Changing a minibinder against a MarR family regulator

A largely helical surface that mixes greasy side chains with polar and charged ones poses a double problem: a binder has to cover the hydrocarbon without stranding polar groups away from water. The target here was a DNA-binding MarR family transcriptional regulator from Actinomycetes, and the binder had 70 residues.

Target sequence: MVADELRAAIQRSTLRFIAGVVLHNHAVAQRVGLGASDSQLISLLNLHGPLTPGRLADMTGLTTGTVTGVIDRLERAGFVRRERDTTDRRKVLVTPVPEAMATLADHYRHHGELLEAVLSTRDETQLRVIAAFLADLTDPDAGALVAPPPSAGGRGSGTGSSNGS

Starting binder: SMKDYLLILLQYMLPTTTNPKEKEIIERNIRIVEESDEDDEESEDKFQKIFIFIIKYFRRNQFGFFLASQ

All structures and outcomes were computed predictions about the interface, and none was measured. Each step was made on the baseline, the best design up to that point.

The first step was Y5D, in the binder's first helix. The starting design had no reliable placement on the target, so Tyr5 had no contacts to assign. Applied to this binder, Y5D was predicted to be detrimental to binding. The variant also lacked a placement, leaving no structural explanation.

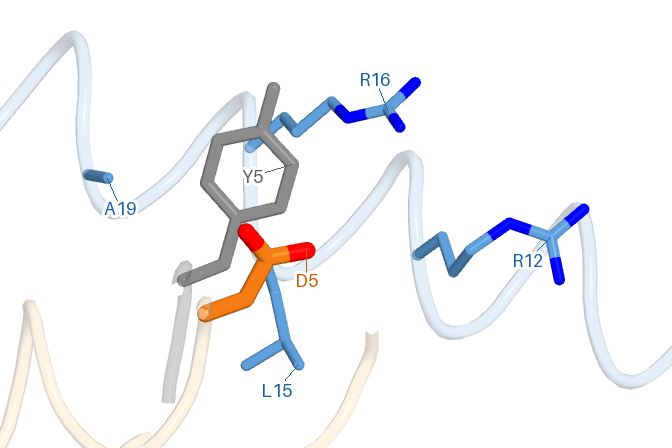
Y5D with target Arg12, Leu15, Arg16 and Ala19; in the close-ups the old side chain is gray, the new one orange and the target blue. The close-ups each come from a single predicted structure, whose polar contacts are dashed; the text counts only contacts that most of the models share.

Next came M2W in the first helix and R59T in the third, where neither old residue had a known partner. In our computational screen, the pair was predicted to weaken binding. The binder remained unplaced, and the added bulk could not be separated from the lost charge.

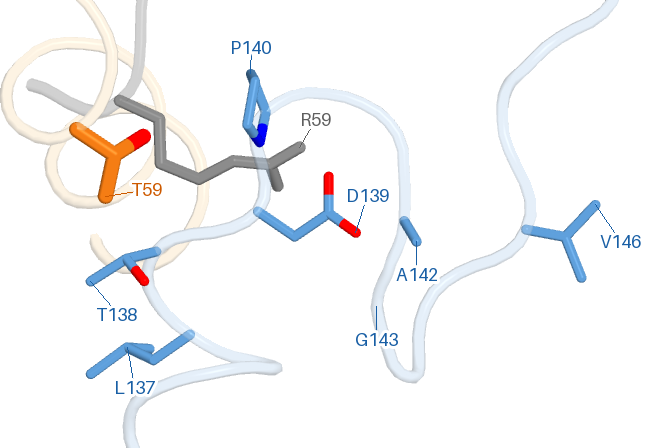
R59T with target Leu137, Thr138, Asp139 and Ala142.

L9F put an aromatic ring in place of a first-helix leucine with no established contacts. The computed verdict was detrimental. Again there was no trustworthy complex to show why.

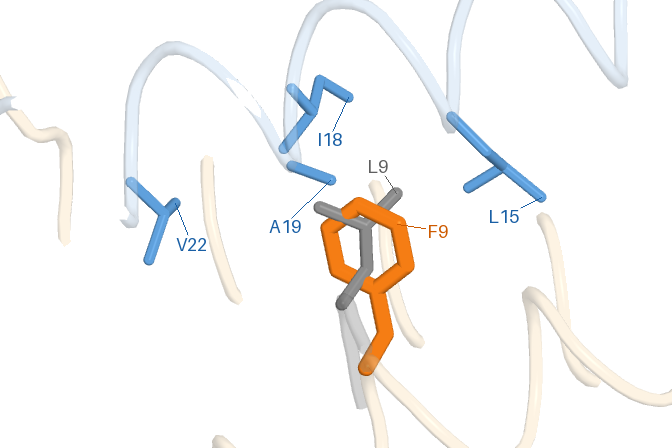
L9F with target Leu15, Ile18, Ala19 and Val22.

F66S replaced a phenylalanine in the binder's tail, also without assignable contacts, with a small polar residue. Carrying it, the binder was about unchanged in predicted binding and still had no dependable position. The baseline was retained.

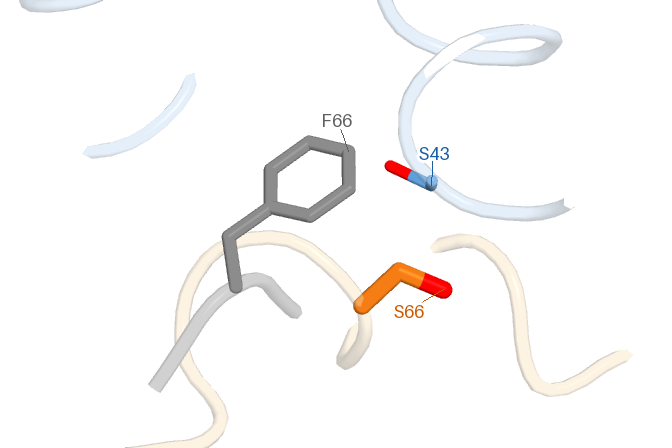
F66S with target Ser43, the old binder laid onto the new pose.

I8V and F51M altered hydrophobic residues of the first and third helices, whose partners were unknown. This variant was predicted to bind more loosely. No credible complex emerged, and neither change could be singled out.

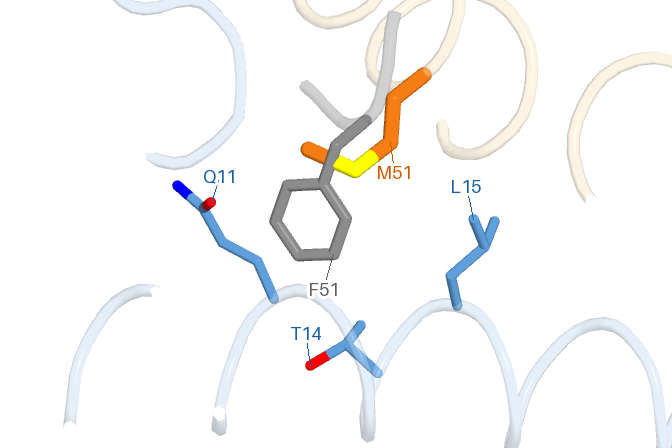
F51M with target Gln11, Thr14 and Leu15.

L9V in the first helix was paired with F63H in the tail, both at residues without defined contacts. Together they were predicted to favor complex formation by a large margin, and became the baseline. The binder now had a well-defined pose: Val9 rested against target Ile18 and Ala19, while His63 grazed target Leu47. Compact valine may have let the helices approach closely, and histidine may have suited a partly exposed spot, but neither was tested alone.

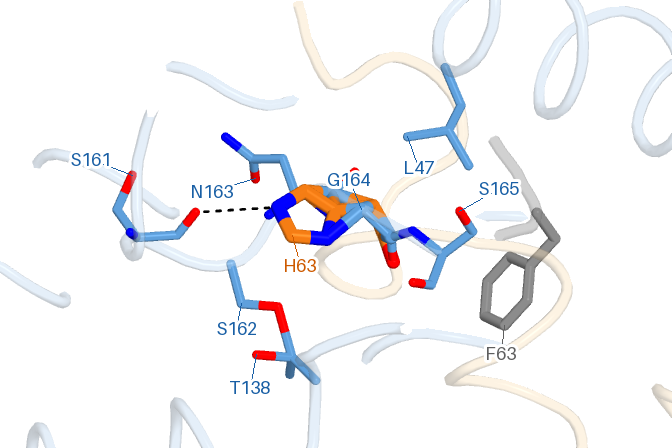
F63H with target Leu47 and Thr138, the old binder laid onto the new pose.

The next step combined Y5F, I54P and F66L. Binder Tyr5 had lain against target Arg12, Leu15, Arg16 and Ala19, hydrogen bonding to Arg16. Ile54 had brushed target Leu15, and Phe66 had met target Val21 and Tyr108. The combination was predicted to be detrimental to binding and was dropped.

Phe5 lost the hydrogen bond and the Arg12 contact, Pro54 lay against target Leu15 and Ile18, and Leu66 only skimmed target Leu47. The pose shifted, giving binder Tyr57 and Phe58 new contacts but breaking others, including binder Phe65's backbone bond to target Asn25. The missing hydroxyl, the smaller tail residue or a proline-distorted helix could each have contributed.

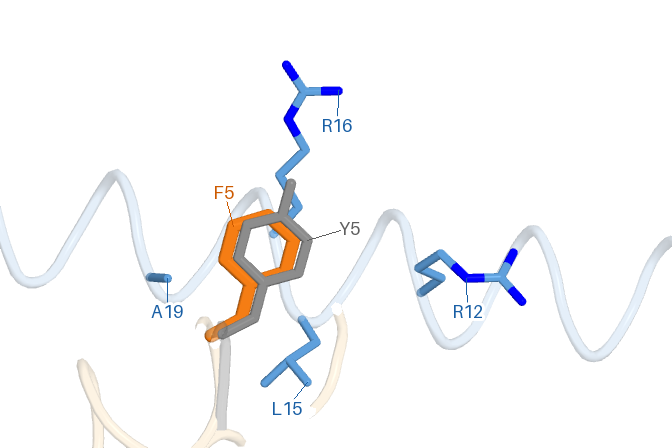
Y5F with target Arg12, Leu15, Arg16 and Ala19.

M2E placed an acid where binder Met2 had leaned on target Arg12 and Leu15. The screen predicted essentially unchanged binding, so Met2 stayed. Glu2 scarcely reached Leu15, and in a shifted pose binder His63 gained packing and a hydrogen bond with target Gln40. Either the methionine's contacts mattered little or the gain offset them.

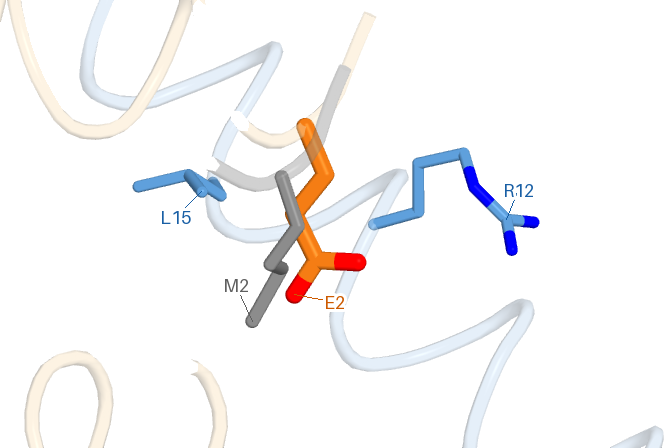
M2E with target Arg12 and Leu15.

F51I and F66Y changed two binder rings, Phe51 against target Gln11, Thr14 and Leu15, and Phe66 against target Val21 and Tyr108. The computed verdict was strongly detrimental, and the baseline stood. The defined pose was lost. Isoleucine may have covered the target helix less well than a flat ring, or tyrosine's hydroxyl may have fitted poorly in greasy surroundings.

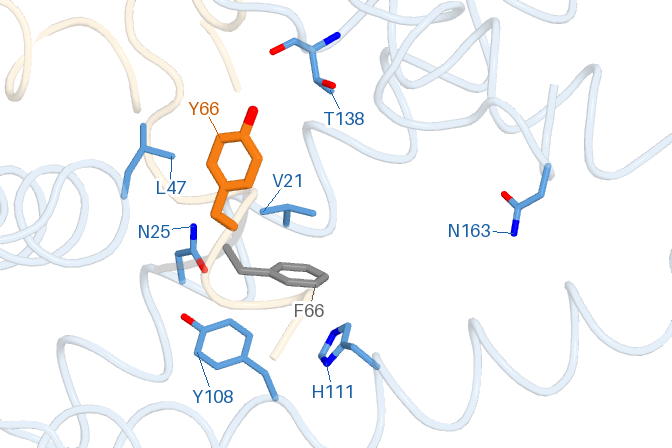
F66Y with target Val21, Asn25 and Tyr108.

Y5W enlarged the binder ring that bonded to target Arg16 and covered its neighbors, while S69V changed a tail residue with no consistent partner. Carrying both, the binder was greatly impaired in predicted binding, and they were discarded. No reliable pose remained. Crowding by tryptophan was a plausible cause, although valine's part was not isolated.

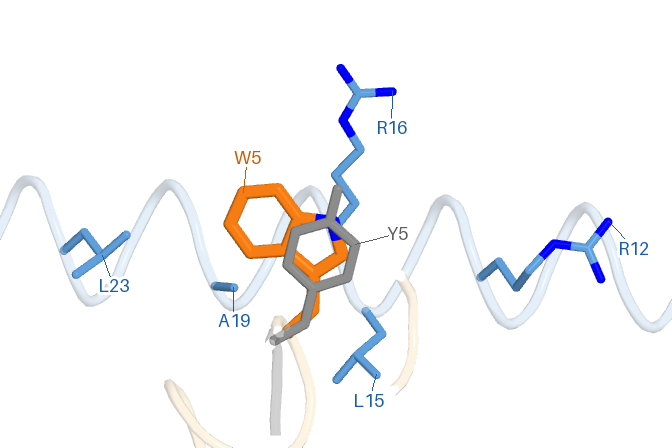
Y5W with target Arg12, Leu15, Arg16 and Ala19.

R59I was then paired with F66Y, at the ring beside target Val21 and Tyr108. Binder Arg59 had stretched along target Leu137, Thr138 and Leu145 and hydrogen bonded to the backbone of Ala142. The variant was predicted to bind far more loosely and was set aside. It could no longer be placed with confidence. Isoleucine lacks arginine's reach and hydrogen-bond donors, but F66Y had now appeared in two large losses and was equally suspect.

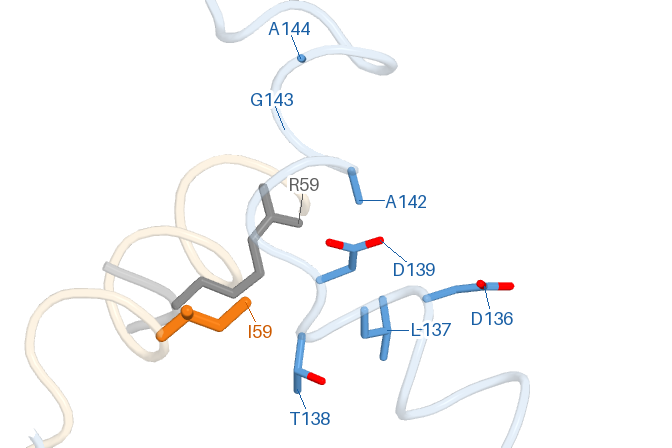
R59I with target Leu137, Thr138 and Ala142.

T16H changed a first-helix residue whose backbone hydrogen bonded to target Gln40. It was predicted to favor complex formation and was carried forward. His16 kept that bond and added packing on target Ala36, while binder His63 came to rest against Gln40. The larger ring probably covered surface that threonine could not reach.

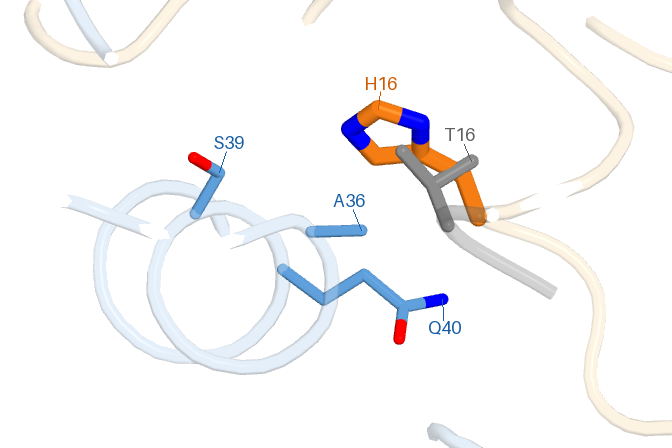
T16H with target Ala36, Ser39 and Gln40.

V9A and F58L trimmed two binder side chains. Val9 had sat on target Ile18 and Ala19, and Phe58 had lightly touched Ile18 and Val22. The pair was predicted to be highly detrimental to binding and was not kept. The binder lost its defined position, perhaps because both changes withdrew hydrocarbon from around target Ile18.

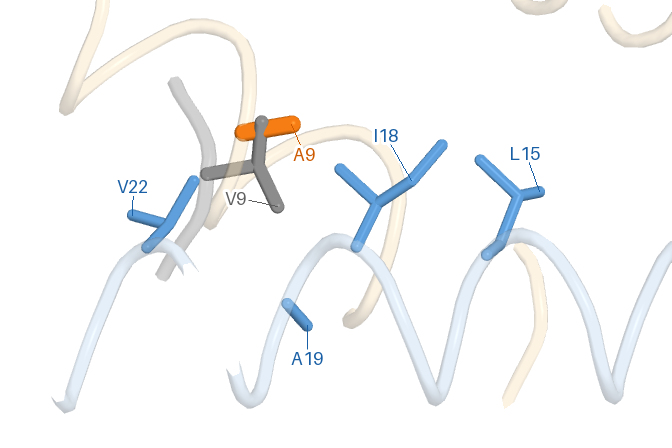
V9A with target Leu15, Ile18, Ala19 and Val22.

Y5D returned, this time with T18N. Binder Tyr5 had covered target Leu15, Arg16 and Ala19 and hydrogen bonded to Arg16. Thr18, in a binder loop, had touched target Leu62 and bonded to the backbone of Thr60. The screen predicted stronger binding, and the pair entered the baseline.

Asp5 kept the packing and formed a salt bridge with Arg16. Asn18 retained threonine's contacts and added a hydrogen bond to target Gln40. Either could explain the gain. Y5D alone had hurt the unplaced starting design, so any benefit from the acid probably depended on a pose that held it beside the arginine.

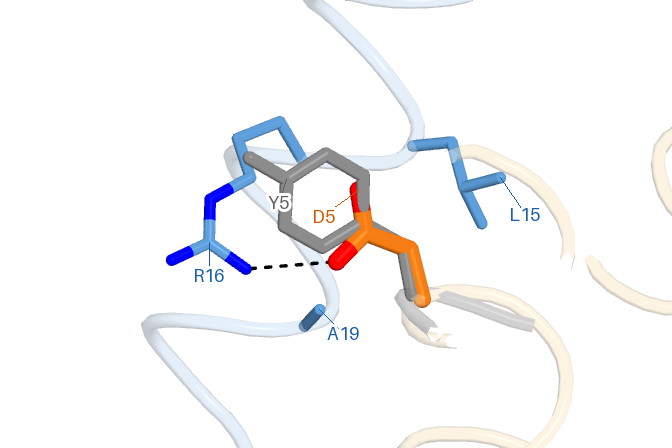
Y5D with target Leu15, Arg16 and Ala19.

Q48N, G64L and F65L followed. In the binder's third helix, Gln48 had only grazed target Gln11. In its tail, Gly64 had made a backbone hydrogen bond to target Ser43, and Phe65 had one to target Asn25 while lying on Ile18 and Val21. The computed verdict was beneficial, and all three were kept.

Asn48 still grazed target Gln11. Both leucines bonded to Asn25 through their backbones, the former ring's packing disappeared, and binder His63 gained contact with Ser43. Replacing flexible glycine may have settled the tail where its backbone could pair with the asparagine amide, though no change could be credited alone.

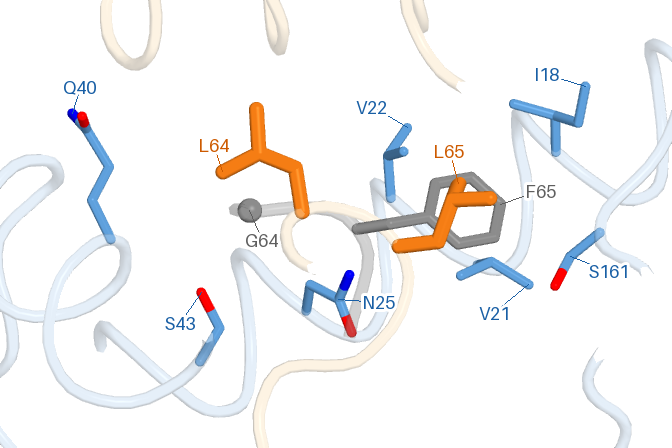
F65L and G64L with target Ile18, Val21, Asn25 and Ser43.

I52P and R60K both fell in the third helix, where Ile52 had touched target Val146 and Arg60 had no lasting partner. Carrying them, the binder was about unchanged in predicted binding, and the baseline stayed. Neither new residue held a contact, suggesting that the Val146 interaction was peripheral.

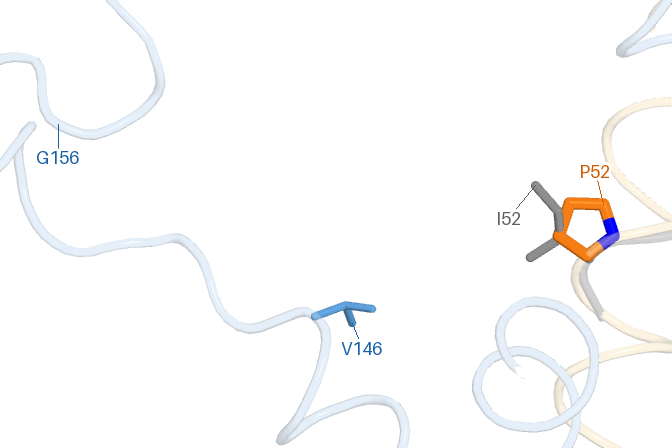
I52P with target Val146 and Gly156.

The best design carried Y5D, L9V, T16H, T18N, Q48N, F63H, G64L and F65L. It had a confidently modelled interface and was predicted to bind far better than the start.

Final binder: SMKDDLLIVLQYMLPHTNNPKEKEIIERNIRIVEESDEDDEESEDKFNKIFIFIIKYFRRNQHLLFLASQ

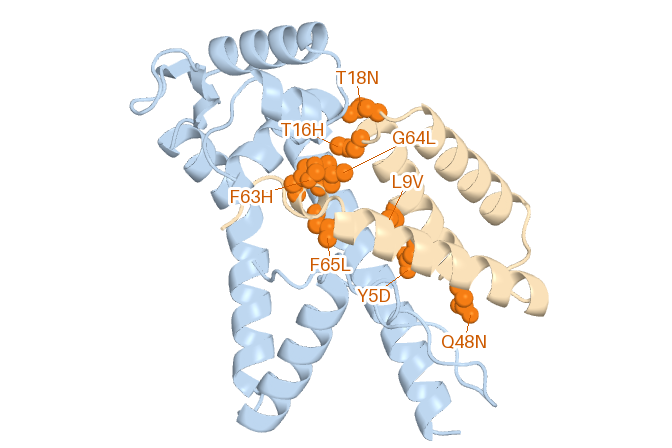
The final complex, with the target pale blue, the binder pale orange and side chains that differ from the start as orange spheres.

For this target, the predictions favored hydrophobic cover along the helix bearing Leu15, Ile18 and Ala19, supplied by a compact valine at binder position 9 and rings at 51 and 58. Around that patch they favored matched polar groups: binder Asp5 opposite target Arg16, His16 and Asn18 near target Gln40, and Arg59 reaching the target backbone at Leu137 and Asp139. The favored tail placed His63 against target Ser43 and Leu44, offered the backbone of Leu64 and Leu65 to target Asn25, and set Leu67 among target Val28, Ile42 and Tyr108.

The predictions disfavored phenylalanine at binder position 9. They also argued against shrinking 9 and 58 together, tryptophan at 5, tyrosine at 66, and isoleucine at 51 or 59, although those warnings all came from combined changes.